# Tuning a minibinder against a Helicobacter methyltransferase

The target is methylated-DNA--protein-cysteine methyltransferase from Helicobacter.

Target sequence: MKSNSSQSHWTTYQSPLGILFLEFKNGYLTQLCFQDKSAFYKEFLPHPHCCSSTPQYNALTQTLLWLESYFQGQIPSFLPPLLLGGSRFEKEVWEILLDIPYGKTMSYGQIAKHIAQSREIPKMSAQAVGMAASRNKIAIIIPCHRVIGKDGNLRGYAGGLDKKIELLKLEGILR

Starting binder: SKRLEKIPKRYLKRYEKMQKELQKILEKIEKSGEDSPEGKEDQKNAYKMFENMALIIKRLAKELRKELRQ

Backbone model:
Amino acid sequence: MKSNSSQSHWTTYQSPLGILFLEFKNGYLTQLCFQDKSAFYKEFLPHPHCCSSTPQYNALTQTLLWLESYFQGQIPSFLPPLLLGGSRFEKEVWEILLDIPYGKTMSYGQIAKHIAQSREIPKMSAQAVGMAASRNKIAIIIPCHRVIGKDGNLRGYAGGLDKKIELLKLEGILR
Amino acid sequence: SKRLEKIPKRYLKRYEKMQKELQKILEKIEKSGEDSPEGKEDQKNAYKMFENMALIIKRLAKELRKELRQ
């Protein structure tokens, strides 16, 4: 007999850039990522649970409204309820990412400097910042695509560089 | 509004049925093997179901946005 329904539920969203996987736990969005067709069976299909009707409706509804606005080229005026799952350092980086305004960018070095100042230490590794940014579980809403090299180099993106380019074009950062 | 609460329920019932059908496809893949001709065909069918499920949620999102604009 299967136990009671899990607190972890998933759904999908068709974006102009491909299908997004959405995961919710305890009324919070916990994961948003592009679903790679080539890895679909290995990465996605171990998550068999569906969204429950409560308390998931609020998080689901706000996430869907956020995505609809964003992909229409609008700046969403709210955040859906997010739950950040990671190390203390990772969450520190992701909170800085959340503050990068739509249509603006920061470099890895700028973020590292911000953390060093906030901790009152001489330096923070830009490479460590890059590693933390790459582990972002909530793509787009936590805007790791807005982090680029100071020379304009896009470096990488967990969903693939093509997705990063398209997001930056949507926001008017790239032509 | 009260419609915003009812709209997700209808779509998610339909979505849940599709998730159950996807699970059946997964079970077939496990039985036949990922690398068999049957397993590879079922992987294509699983992805097609996944695409259709994404379209259901897109319709939900559009209806929610339409409801908020009134």

Every structure and binding effect described here is computed, not measured.

## 1. M53L

M53, in the binder's second helix, rests against the target's W10. Swapping it for leucine has a strongly negative predicted effect, so the starting design remains the incumbent.

The variant cannot be placed on the target with any confidence. Both residues are hydrophobic, which suggests a problem of shape: branched leucine may not fit where slender, flexible methionine does.

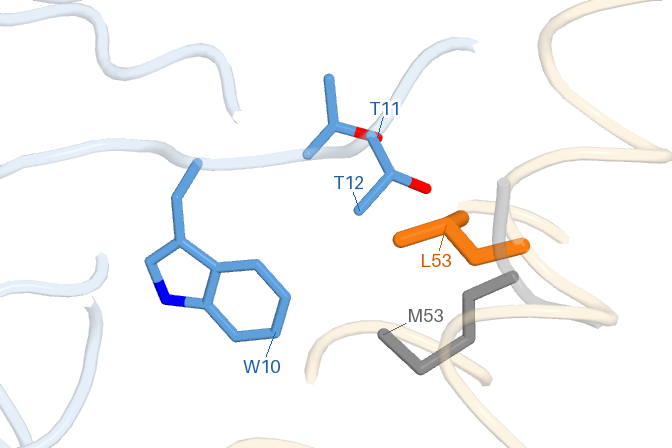
M53L beside target W10, T11 and T12, with the old side chain in gray, the new one in orange and target residues in blue. These views use one predicted model apiece and draw its polar contacts as dashes; the text counts only contacts that most of the models share.

## 2. Y47W

Also in helix 2, Y47 lies against the target's K37 and F40. Tryptophan here is computed to be favorable, and the variant becomes the incumbent.

W47 keeps both partners and adds target I19 and D36. Its larger ring system probably covers more of this patch, including the nonpolar stem of the lysine.

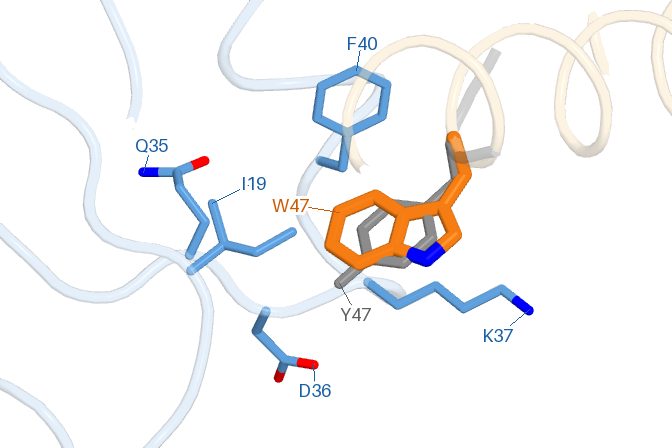
Y47W with target I19, Q35, D36, K37 and F40.

## 3. Q19A

The binder's Q19, in helix 1, hydrogen-bonds to the backbone of target W10 and touches W10 and C50. Trimming it to alanine is predicted to be roughly neutral, and the incumbent stays.

A19 only grazes C50. The lost hydrogen bond seems to be worth little, perhaps because water can replace it.

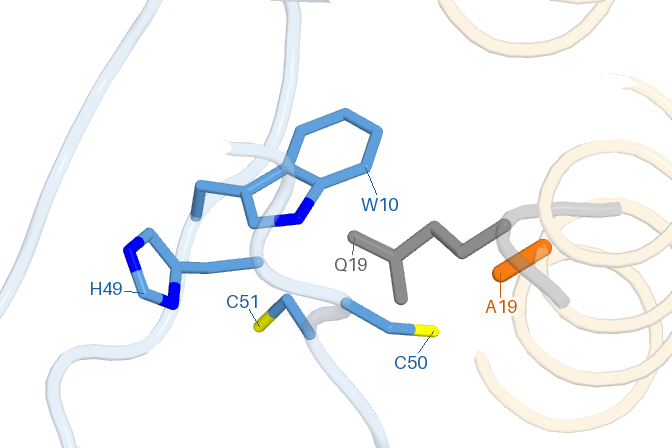
Q19A near target W10, H49, C50 and C51.

## 4. R65T

Near the end of helix 2, R65 leans on the target's Q72 and hydrogen-bonds to it. With threonine in its place, the predicted effect is positive, and R65T is carried forward.

T65 merely brushes target L65 and E68, so the contacts do not explain the gain. Holding a long, flexible arginine in place may have cost more than its hydrogen bond returned.

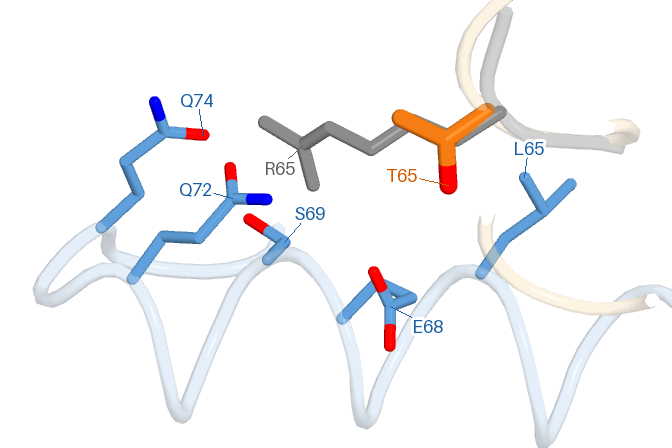
R65T with target L65, E68, S69, Q72 and Q74.

## 5. K9R

K9, in helix 1, sits against the target's Y57. Arginine makes little computed difference and is not adopted.

R9 meets the same tyrosine. Either long, positively charged side chain can apparently lie along the ring.

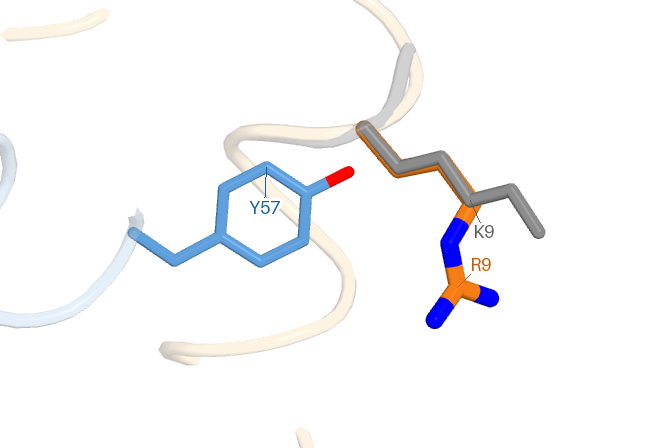
K9R next to target Y57.

## 6. I29T, A46N and F50W

This step changes I29 in helix 1, which touches target L45, along with A46 and F50 in helix 2. A46 contacts target F40, while F50 nestles among W10, T12, I19, Q35, F40 and F44. Together the mutations are computed to be highly unfavorable, and all are dropped.

No reliable binding mode emerges. Tryptophan could overfill the pocket, and the other two mutations put polar groups against hydrophobic partners, but their effects cannot be separated.

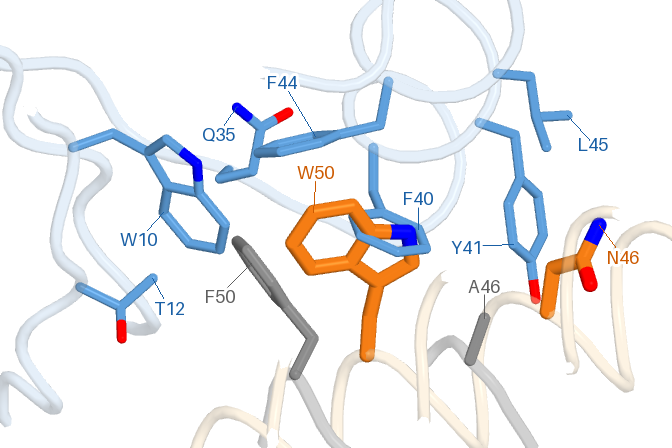
F50W and A46N, laid onto the earlier design's pose, with target W10, T12, Q35, F40, Y41, F44 and L45.

## 7. W47R

The incumbent's W47 spans target I19, D36, K37 and F40. Arginine here has a large negative predicted effect, so tryptophan stays.

R47 holds on to F40 alone. It lacks the broad aromatic face, and its charge may sit poorly near K37. A salt bridge gained between binder E34 and target K42 does not make up the loss.

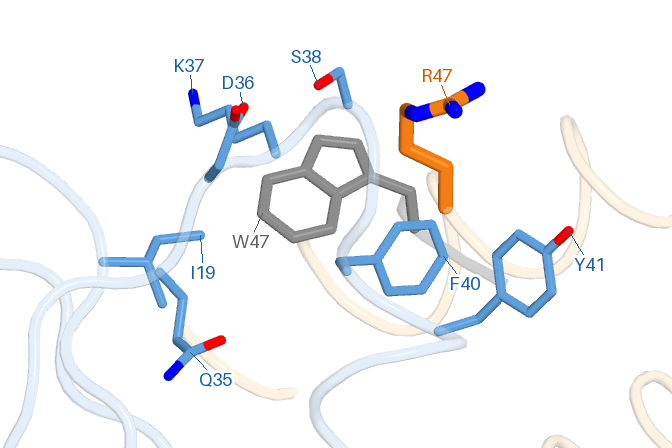
W47R with target I19, Q35, D36, K37, S38, F40 and Y41.

## 8. L60V

The binder's L60, in helix 2, meets L64 on a target helix. Shortening it to valine is computed to be unfavorable, leaving the incumbent in place.

V60 hardly reaches that leucine, and binder L12 loses touch with the target's L60. The hydrophobic cluster likely loosens, and valine is also a poorer helix former.

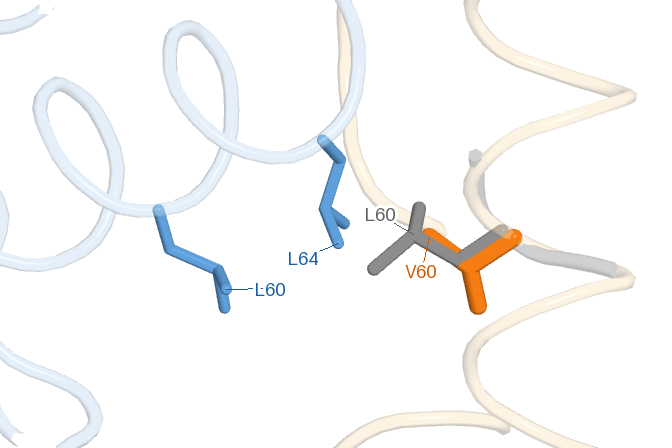
L60V facing the target's L60 and L64.

## 9. W47L

Leucine now replaces W47, the binder's contact with target I19, D36, K37 and F40. The predicted effect is sharply negative, and W47 is retained.

L47 makes no lasting contact with the target. Hydrophobicity alone appears insufficient: the results with tyrosine, tryptophan, arginine and leucine together point to a need for a large, flat ring.

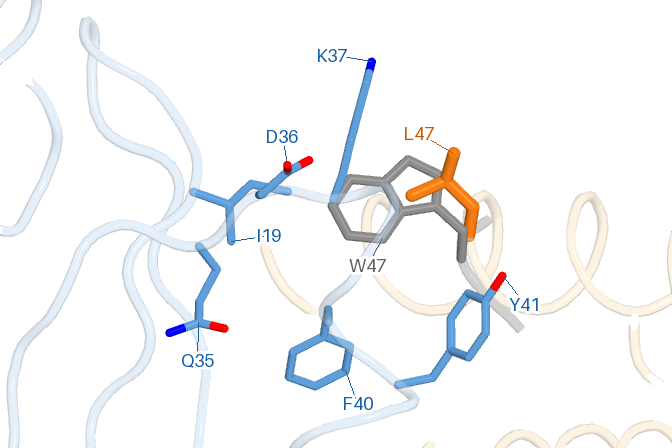
W47L with target I19, Q35, D36, K37, F40 and Y41.

## 10. M53A

M53, the binder residue resting on target W10, is cut back to alanine. This is computed to be unfavorable, and the incumbent holds.

A53 loses W10 and only skims target T12. The setback is milder than with leucine, suggesting that a gap here is easier to tolerate than a side chain of the wrong shape.

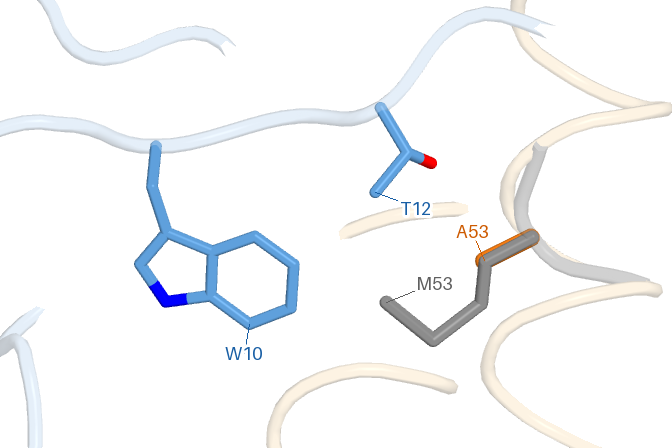
M53A beside target W10 and T12.

## 11. A61Q

A61, in helix 2, faces the target's Y13, L64 and E68. For glutamine, the predicted effect is strongly negative, so alanine is kept.

Q61 has the same neighbors, but binder K58 loses its salt bridge to target E68, and binder L64 parts from target L64. The longer, polar side chain probably wedges into a spot with room for little more than a methyl group.

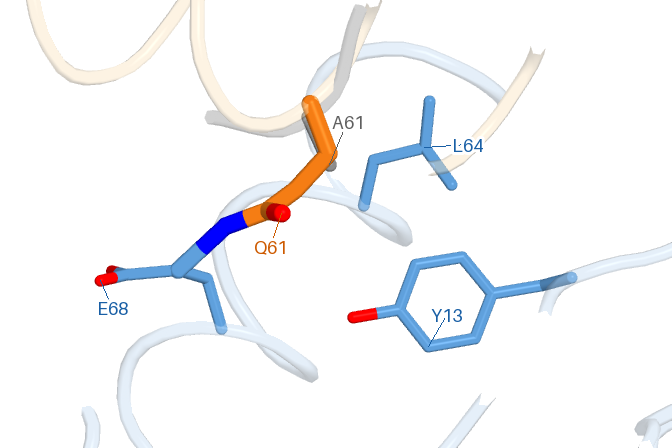
A61Q among target Y13, L64 and E68.

## 12. E34D

E34, in the loop between the binder's helices, touches target L45. Aspartate leaves the computed outcome essentially unchanged and is not carried forward.

The shorter D34 finds no consistent partner on the target, which suggests that this loop contact contributes little.

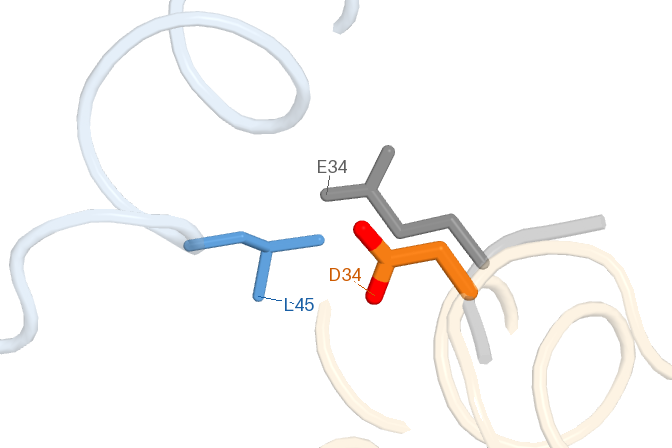
E34D near target L45.

## 13. L4I, F50E and L64F

In helix 1, the binder's L4 just grazes target T61. In helix 2, F50 fills the pocket lined by target W10, T12, I19, Q35, F40 and F44, and L64 contacts target T61 and L64. Mutating all three is computed to be very unfavorable, and the incumbent is unchanged.

The variant has no dependable docked arrangement. Burying a negative charge in a largely hydrophobic pocket is a plausible cause, though L4I and the bulkier L64F may contribute.

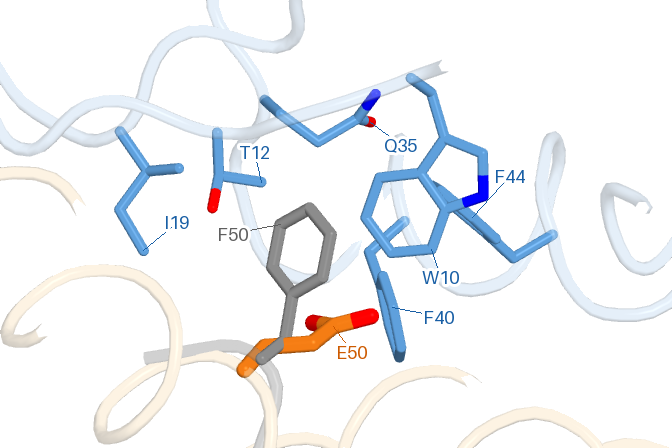
F50E, laid onto the earlier design's pose, with target W10, T12, I19, Q35, F40 and F44.

## 14. F50H

Here F50 changes alone, trading the phenyl ring in that same target pocket for histidine. The predicted effect is negative, so F50 remains.

H50 keeps target T12, I19, Q35, F40 and F44 but loses W10. A smaller, more polar ring likely fills the pocket less well and is costlier to strip of water.

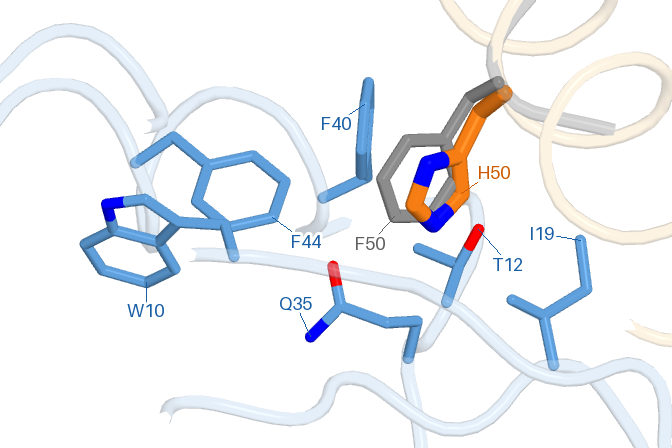
F50H amid target W10, T12, I19, Q35, F40 and F44.

## 15. P8T, Q43I and I57M

P8, in helix 1, touches target Y57. In helix 2, Q43 meets target Y41 through side-chain contact and a backbone hydrogen bond, and I57 contacts target T12 and L64. The combination is computed to be favorable, and all three mutations enter the incumbent.

T8 reaches target T61 as well as Y57, I43 stays on Y41 without the hydrogen bond, and M57 lies along target T11 and T12. Binder E5, L26 and E34 also gain contacts with those target tyrosines. Removing proline may ease the helix, and isoleucine may suit the aromatic Y41, but no single mutation can take the credit.

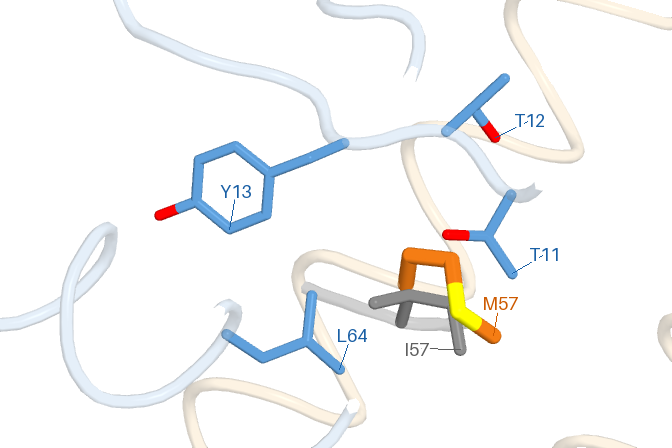
I57M with target T11, T12, Y13 and L64.

## 16. E5R

E5, early in helix 1, lies against target Y57. Reversing its charge with arginine has no appreciable predicted effect, and the incumbent stands.

R5 touches the same ring, so this contact probably depends more on the side chain's hydrocarbon stem than on its charge.

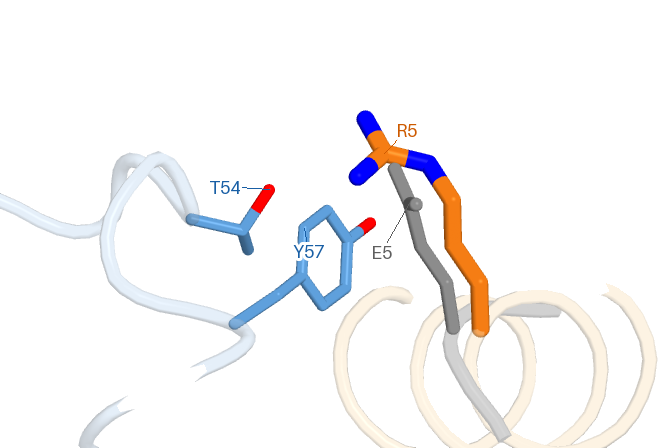
E5R near target T54 and Y57.

## What this target wants

The best design is the incumbent from step 15, carrying P8T, Q43I, Y47W, I57M and R65T. It is predicted to bind far better than the start, with a confidently modelled interface.

Final binder: SKRLEKITKRYLKRYEKMQKELQKILEKIEKSGEDSPEGKEDIKNAWKMFENMALIMKRLAKELTKELRQ

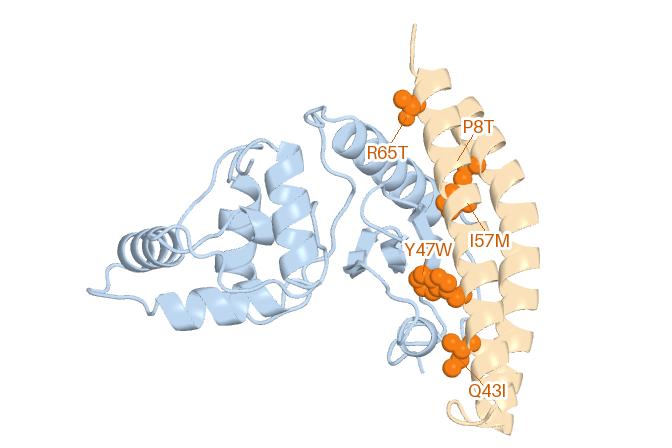
The final complex, with the target in pale blue, the binder in pale orange and the side chains that differ from the start as orange spheres.

The predictions favor close, mostly nonpolar packing along the binder's second helix. Position 47 does best with tryptophan, spread across target I19, D36, K37 and F40. Position 50 prefers phenylalanine in the neighboring pocket, and position 53 prefers methionine against target W10. Farther along, position 60 favors leucine's reach to target L64, while position 61 favors a small alanine, which leaves the salt bridge from binder K58 to target E68 intact. Threonine outperforms arginine at 65, and T8, I43 and M57 are supported only as a set.

In the final model, binder Y15 and A54 also hydrogen-bond to target T12, though neither was varied. Binder positions 5, 9, 19 and 34 tolerated the substitutions tried. The computed results argue against arginine or leucine at 47, a polar ring at 50, branching or truncation at 53, shortening at 60 and a long polar side chain at 61.